The surface that the nanobody covers on its target, a TRAM domain-containing protein from Haloarcula, is made largely of loops, bordered by a helix and short stretches of strand. It mixes acidic and basic side chains with aliphatic and aromatic ones.

Target: MLKQQQRSCERASVVVSPMDDDGRMELRDVEADETYEVVDYIDSELATKLRSLSAGEAVNLELLSGSESGVFGAVRIESSGPSARFQ

Starting nanobody: QVQLVESGGGLVQAGGSLRLSCAASGFPVSTKSMYWYRQAPGKEREWVAAILSGLRITEYADSVKGRFTISRDNAKNTVYLQMNSLKPEDTAVYYCYVLTRDDYWGQGTQVTVSA

The two are predicted to dock like this:
């Protein structure tokens, strides 16, 4: 049986802990003021881009949720990234 | 030590089916996200499908959605790509990939779909 499609969401975030050797990273949702983890990536190119981020860097992510609260997979970096921001 | 070995490629007529296997060693396939990529002659390698172990879901490129199914057999430590309704544009070398700190790719298996 194929799994049901997971709902995606967008979160404006700041990196708390950069991606580790197992591919896990922690971010803070700036609007909700909550930390969350990203543990999966839709493809290797996205993972490479996110691996380059350091603690304190801002990133807007489209996320897929799983069964665990606060644990997500990354789908893409949103178009409101550095080039789209007014700063 | 991580190792990935693809098999199951071959020649098939359009509309046919083929099942690819990726036998993994050095880690349990249940613990890592696993991916299939493909590369046609003269083209860049492109993502095809993923089985995402953290979220426990599967995802597919639009060009194969509804035709290809990624799955795994934890007892055999093997990931599969079931390819149905094959088209000539599916002709490529298919690669298995595991997402870790280091990039690990299989050697690839050739799939050729004739009209």
């Amino acid at each position: 049986m194929l799994k049901q499609q997971q709902r995606s969401c967008e979160r404006a975030s700041v990196v708390v802990s950069p991606m580790d050797d197992d591919g896990r990273m922690e971010l803070r949702d700036v609007e909700a003021d909550e930390t969350y983890e990203v543990v999966d990536y839709i493809d290797s190119e996205l993972a490479t881009k996110l691996r380059s981020l350091s603690a304190g860097e801002a990133v807007n992510l489209e996320l897929l949720s799983g069964s665990e609260s606060g644990v997500f997979g990354a789908v893409r970096i949103e178009s409101s990234g550095p080039s789209a921001r007014f700063q | 030590q991580v190792q990935l070995v693809e098999s199951g490629g071959g020649l098939v007529q359009a509309g046919g089916s083929l099942r690819l296997s990726c036998a993994a060693s050095g880690f349990p396939v249940s613990t890592k996200s696993m991916y299939w990529y493909r590369q046609a002659p003269g083209k860049e390698r492109e993502w095809v499908a993923a089985i995402l172990s953290g979220l426990r879901i599967t995802e597919y490129a639009d060009s194969v959605k509804g035709r290809f199914t990624i799955s795994r057999d934890n007892a055999k430590n093997t990931v599969y790509l079931q390819m149905n309704s094959l088209k000539p544009e599916d002709t490529a070398v298919y690669y298995c990939y595991v997402l870790t700190r280091d990039d690990y790719w299989g050697q690839g298996t050739q799939v050729t779909v004739s009209a």

All structures and binding effects here are predictions, not measurements. Numbering is sequential along each chain, rather than by an antibody scheme. Mutations are always in the nanobody, and each design is compared with its parent, the best design up to that point. The first parent is the starting nanobody, which has no reliable placement on the target.

## Design 1

p.Ile57Leu + p.Asp103Gly alters CDR2 and CDR3 at residues with no assignable contacts. The predicted effect is negative. Reshaping an aliphatic side chain and removing a charge leaves the placement uncertain, and the parent stays.

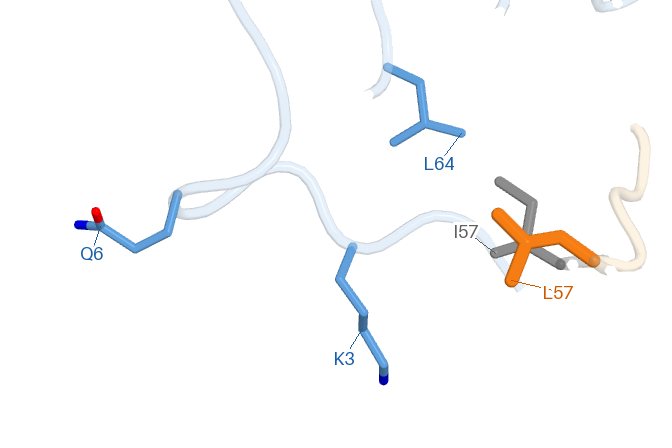
The p.Ile57Leu site with target Lys3, Gln6 and Leu64; in close-ups, old side chains are gray, new ones orange and target residues blue. Throughout, dashed lines are the polar contacts of just the one model drawn; the text counts only contacts that most of the models share.

## Design 2

p.Leu55Pro + p.Leu99Gly replaces leucines in CDR2 and CDR3, neither with known partners. The design ranks lower and is dropped. No dependable pose emerges; both mutations give up hydrophobic surface and change backbone flexibility.

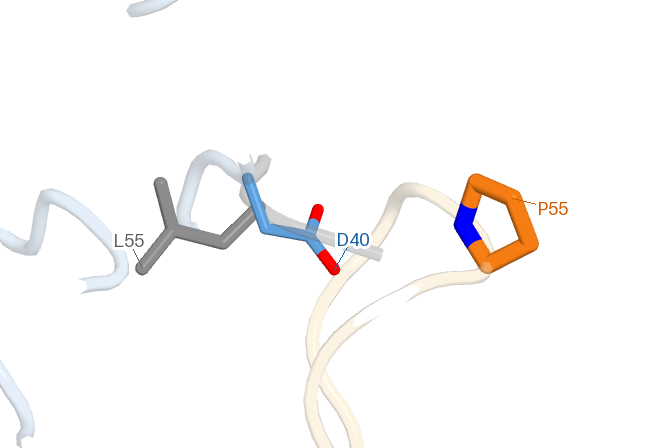
p.Leu55Pro with target Asp40, the parent overlaid on the new pose.

## Design 3

p.Leu55Arg + p.Thr100Trp introduces a cation in CDR2 and a large ring in CDR3, where the old contacts are undefined. The predicted effect is negative, so the parent remains. The pose is still too uncertain to suggest why.

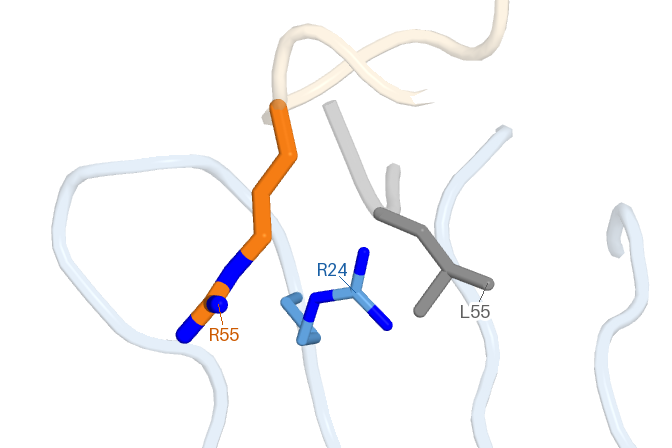
p.Leu55Arg with target Arg24, the parent overlaid on the new pose.

## Design 4

p.Tyr35Phe + p.Leu52Asp removes a CDR1 hydroxyl and adds a CDR2 charge, again at residues without established partners. The pair ranks lower and is discarded, with the placement unresolved.

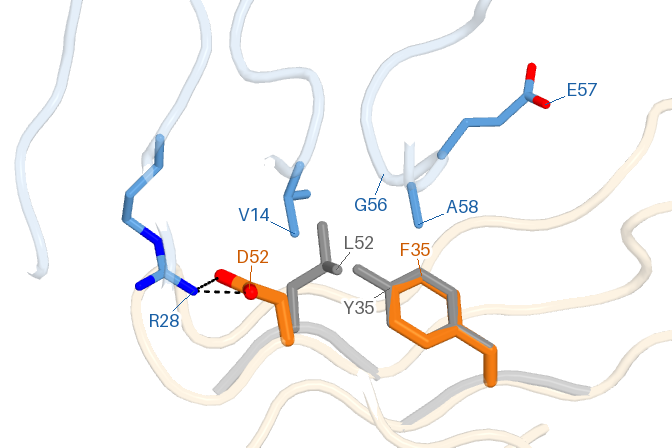
p.Tyr35Phe + p.Leu52Asp with target Val14, Arg28 and Glu57, the parent overlaid on the new pose.

## Design 5

p.Ser33Ala + p.Tyr35Phe + p.Leu52Ile + p.Arg56Phe makes CDR1 and CDR2 less polar; the original contacts are unknown. The predicted effect is negative, and the parent is kept. This added hydrophobicity yields no definite pose.

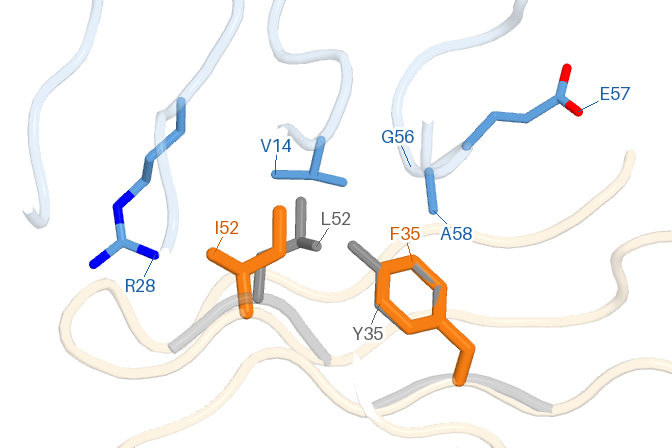
p.Tyr35Phe + p.Leu52Ile with target Val14, Arg28 and Glu57, the parent overlaid on the new pose.

## Design 6

p.Ser53Thr + p.Gly54Arg enlarges neighbouring CDR2 residues with no defined contacts. The design ranks higher and becomes the parent.

A credible pose now appears. Arg54 hydrogen-bonds to the backbone of target Asp22 and lies against target Val39 and Arg24, despite the latter's like charge. Its own backbone hydrogen-bonds to target Asp40, which Thr53 only grazes. Arginine's reach and hydrogen-bond donors plausibly anchor the loop, although neither mutation is tested alone.

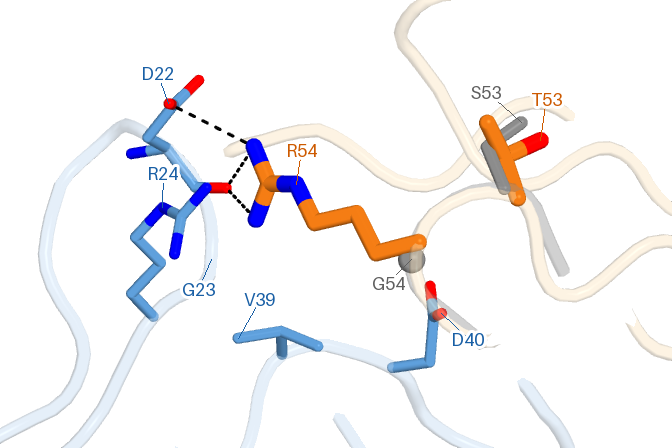
p.Ser53Thr + p.Gly54Arg with target Asp22, Arg24, Val39 and Asp40.

## Design 7

p.Leu99Met changes a CDR3 residue resting on target Tyr41 and Ala47. The predicted effect is positive, and the mutation is carried forward. Met99 keeps those partners and adds target Asp43 and Ser44. Its longer, unbranched chain probably follows the start of the helix more closely.

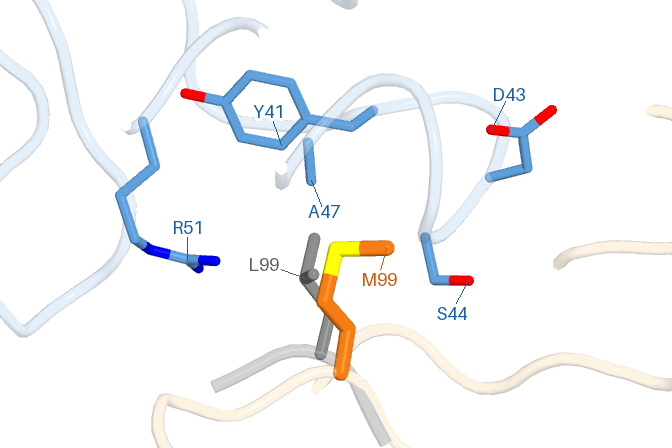
p.Leu99Met with target Tyr41, Asp43, Ser44 and Ala47.

## Design 8

p.Tyr35Asn + p.Leu52Thr shortens two interface residues. Tyr35 hydrogen-bonds to the backbone of target Tyr41 and leans on target Ile42, while Leu52 meets target Asp40. The design ranks far lower and is set aside. The pose becomes unreliable, perhaps because the smaller side chains cannot span the gap to this loop.

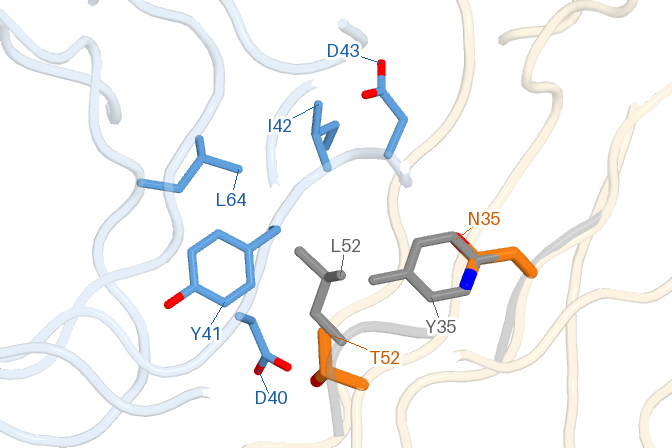
p.Tyr35Asn + p.Leu52Thr with target Asp40, Tyr41 and Ile42, overlaid on the parent's pose.

## Design 9

p.Ser33Tyr + p.Tyr35Gln + p.Glu59Leu + p.Arg101Asn spans all three CDRs. Besides Tyr35's contacts, the parent has a hydrogen bond from Ser33 to target Asp40, Glu59 against target Ile42 and Leu64, and a salt bridge from Arg101 to target Asp21. The predicted effect is strongly negative, and the parent stands. No trustworthy pose survives, and the loss cannot be traced to one mutation.

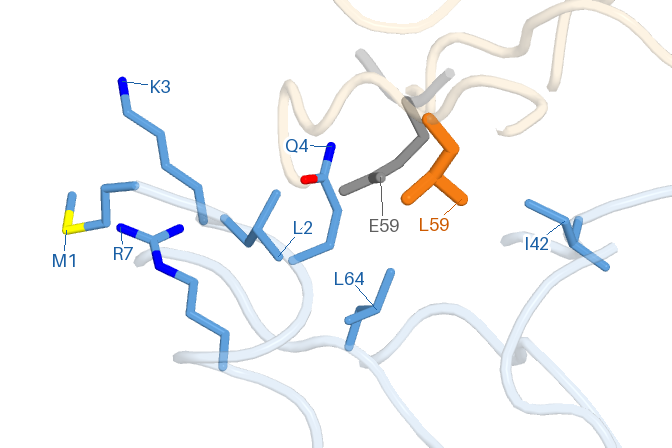
p.Glu59Leu with target Arg7, Ile42 and Leu64.

## Design 10

p.Pro28Thr + p.Arg56Lys + p.Ile57Leu + p.Asp103Gly acts mostly at the periphery. Pro28 and Asp103 have no lasting contacts, Arg56 brushes target Ser67, and Ile57 rests on target Leu64. The combination ranks higher and is the new parent.

Leu57 only skims target Arg7, Ser65 and Gly66, and the other new residues have no consistent partners. Leu55 loses target Gly66, and Met99 loses target Asp43. These contacts do not explain the gain. Design 1's mutations reappear here, showing that a poorly ranked pair can belong to an improvement in another context.

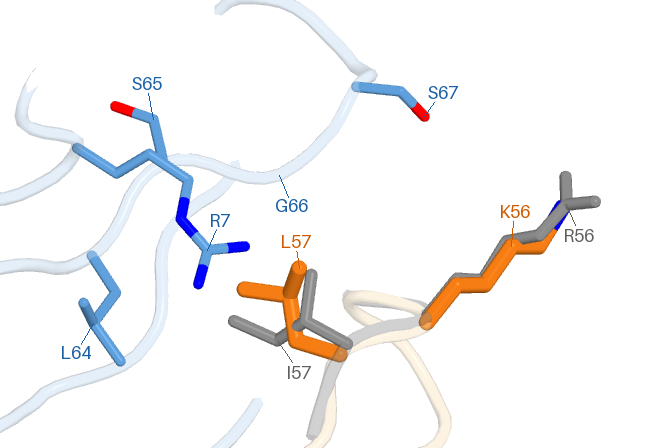
p.Arg56Lys + p.Ile57Leu with target Arg7, Leu64, Ser65, Gly66 and Ser67.

## Design 11

p.Arg54Met + p.Tyr97Thr + p.Met99Asn + p.Arg101Tyr affects CDR2 and CDR3. Arg54 hydrogen-bonds to the backbone at target Asp22 and Val39, Tyr97 and Met99 cover the target helix, and Arg101 pairs with target Asp21 and touches target Arg51. The predicted effect is negative, so none is retained.

Met54 keeps the main-chain bond to target Asp40 but cannot make arginine's side-chain bonds. Thr97 and Asn99 make only glancing contact, and Tyr101 disengages. Extra packing by Tyr35 and Leu52 apparently fails to compensate.

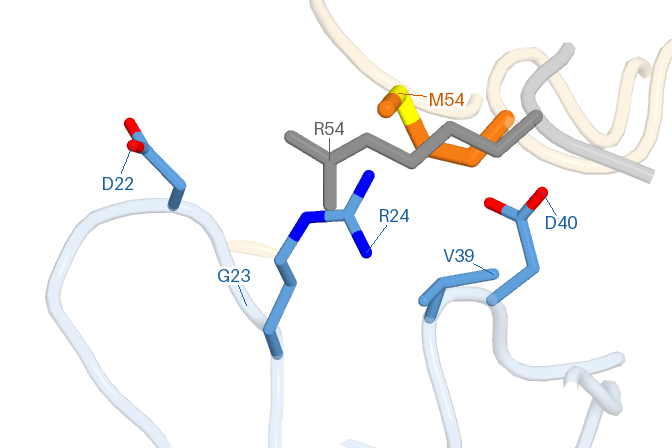
p.Arg54Met with target Asp22, Arg24, Val39 and Asp40.

## Design 12

p.Lys32Tyr + p.Thr53Gln replaces a CDR1 lysine with no persistent partner and a CDR2 threonine that grazes target Asp40. The design ranks higher and takes over as parent. Tyr32 also stays clear of the target, Gln53 is just as marginal, and Leu55 loses target Gly73. The contacts leave the improvement unexplained.

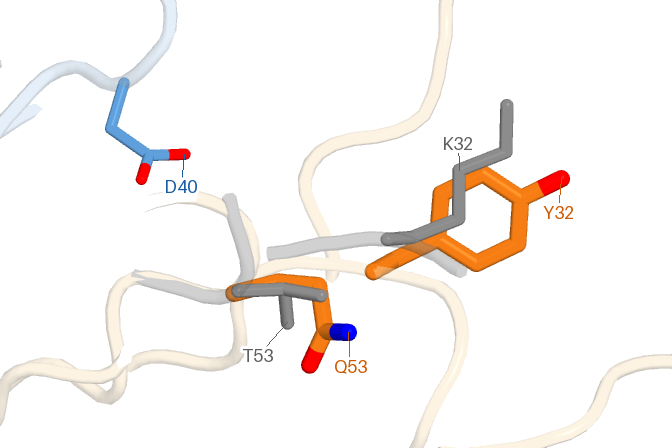
p.Lys32Tyr + p.Thr53Gln with target Asp40.

## Design 13

p.Tyr35Lys + p.Leu55Phe changes the tyrosine beside target Tyr41 and Ile42, and a leucine nestled among target Val39, Asp40, Val71 and Phe72. Leu55's backbone also hydrogen-bonds to that aspartate. The predicted effect is strongly negative; the parent stays. The placement turns uncertain. Lysine may substitute poorly for a ring, phenylalanine may crowd its niche, or both.

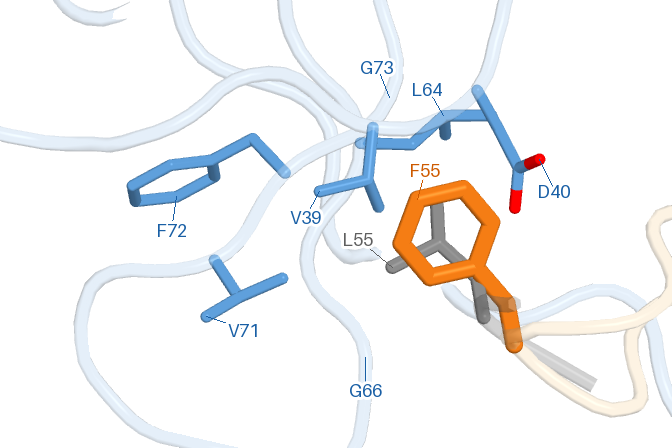
p.Leu55Phe with target Val39, Asp40, Val71 and Phe72, overlaid on the parent's pose.

## Design 14

p.Tyr35Asp + p.Leu57Arg places charges at the same tyrosine and at a leucine that skims target Arg7 and Ser65. This design ranks far lower and is dropped.

Arg57 gains contact with target Leu64 and a hydrogen bond to the backbone of target Ser65. Asp35, however, loses the backbone bond and scarcely reaches target Ile42 and Asp43, while packing shifts at Arg54, Leu55 and Met99. The missing ring and a carboxylate near an acidic loop probably outweigh the gains.

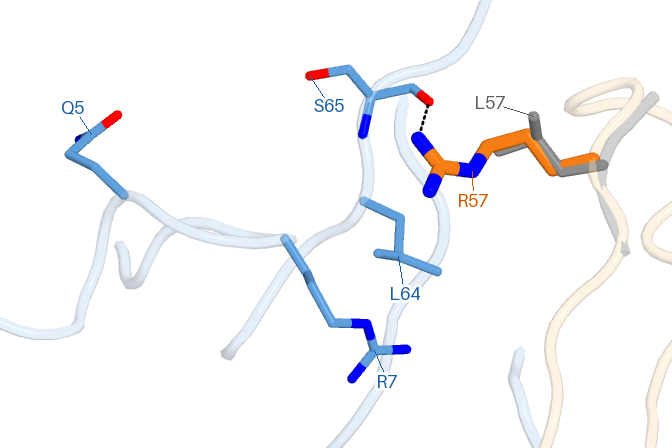
p.Leu57Arg with target Arg7, Leu64 and Ser65.

## Design 15

p.Ser33Asp + p.Leu52Lys + p.Arg54Lys + p.Tyr97Arg alters three residues that contact target Asp40, plus the tyrosine resting on target Ser44. The predicted effect is strongly negative, leaving the parent in place. The pose is no longer dependable. Asp33 could repel target Asp40, and Lys54 may not reproduce arginine's backbone bonds, but the causes cannot be separated.

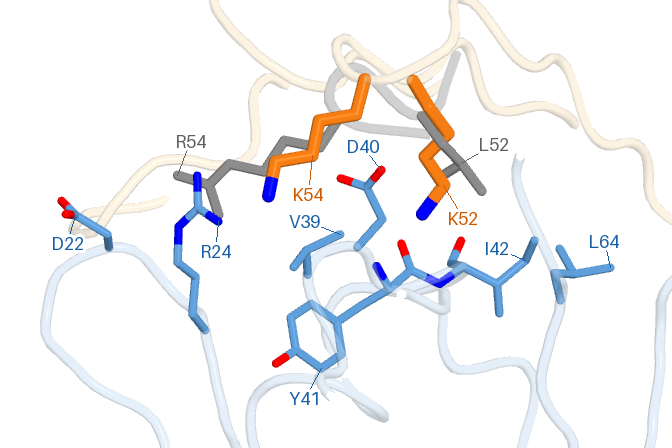
p.Leu52Lys + p.Arg54Lys with target Asp22, Arg24, Val39 and Asp40, overlaid on the parent's pose.

## Design 16

p.Leu52Phe enlarges a CDR2 side chain lying against target Asp40. It ranks far lower and is not kept. Phe52 extends the contact to target Tyr41, Ile42 and Leu64, so touching more of the target need not help. The rigid ring may disturb the fit of its neighbours.

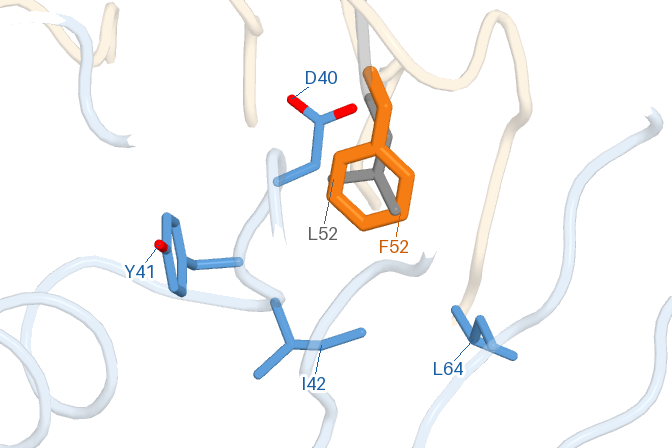
p.Leu52Phe with target Asp40, Tyr41, Ile42 and Leu64.

## Design 17

p.Leu57Tyr + p.Thr58Val changes the leucine near target Arg7 and Ser65 and a threonine with no regular partner. The predicted effect is strongly negative, and the parent remains. Tyr57 now meets target Lys3 and Val58 meets target Leu2. These contacts with the possibly mobile N-terminus do not readily explain the drop.

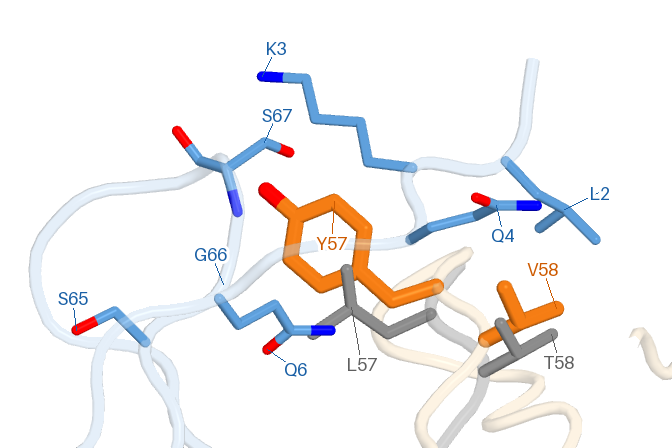
p.Leu57Tyr + p.Thr58Val with target Leu2, Lys3 and Ser65.

## What the predictions favor

Design 12 is the best overall, ranking far above the start with a confidently modelled interface. It carries p.Pro28Thr + p.Lys32Tyr + p.Ser53Gln + p.Gly54Arg + p.Arg56Lys + p.Ile57Leu + p.Leu99Met + p.Asp103Gly.

Final nanobody: QVQLVESGGGLVQAGGSLRLSCAASGFTVSTYSMYWYRQAPGKEREWVAAILQRLKLTEYADSVKGRFTISRDNAKNTVYLQMNSLKPEDTAVYYCYVMTRDGYWGQGTQVTVSA

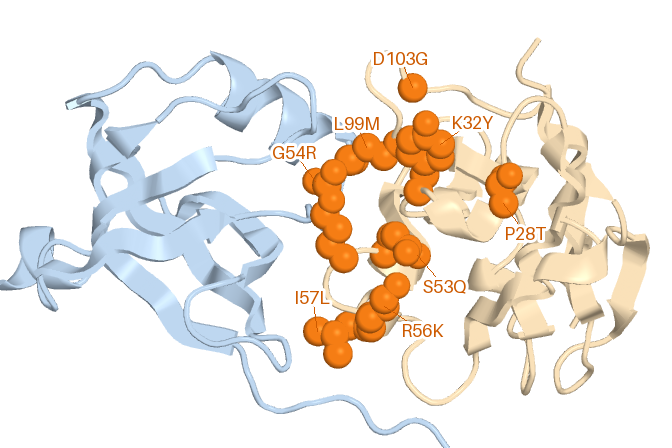
The final complex, with the target pale blue, the nanobody pale orange and side chains that differ from the start as orange spheres.

The predictions favor a binder built around target Val39 to Ser44. Target Asp40 takes hydrogen bonds from a small polar residue, Ser33, and from the backbone of Arg54 and Leu55. Aromatic Tyr35 and framework Tyr37 and Trp47 combine packing with hydrogen bonds to the target backbone, while Glu59 covers target Ile42 and Leu64.

On the flanks, the models favor arginine at 54 for backbone bonds and at 101 for the salt bridge to target Asp21. Leucine suits 52 and 55, and flexible Met99 lies with Tyr97 against the helix.

The predictions argue against replacing Tyr35 with small or charged residues, stripping the arginines, or putting rings at 52, 55 or 57. Only the preferences for methionine over leucine at 99 and leucine over phenylalanine at 52 rest on single mutations; the others are inferred from combinations.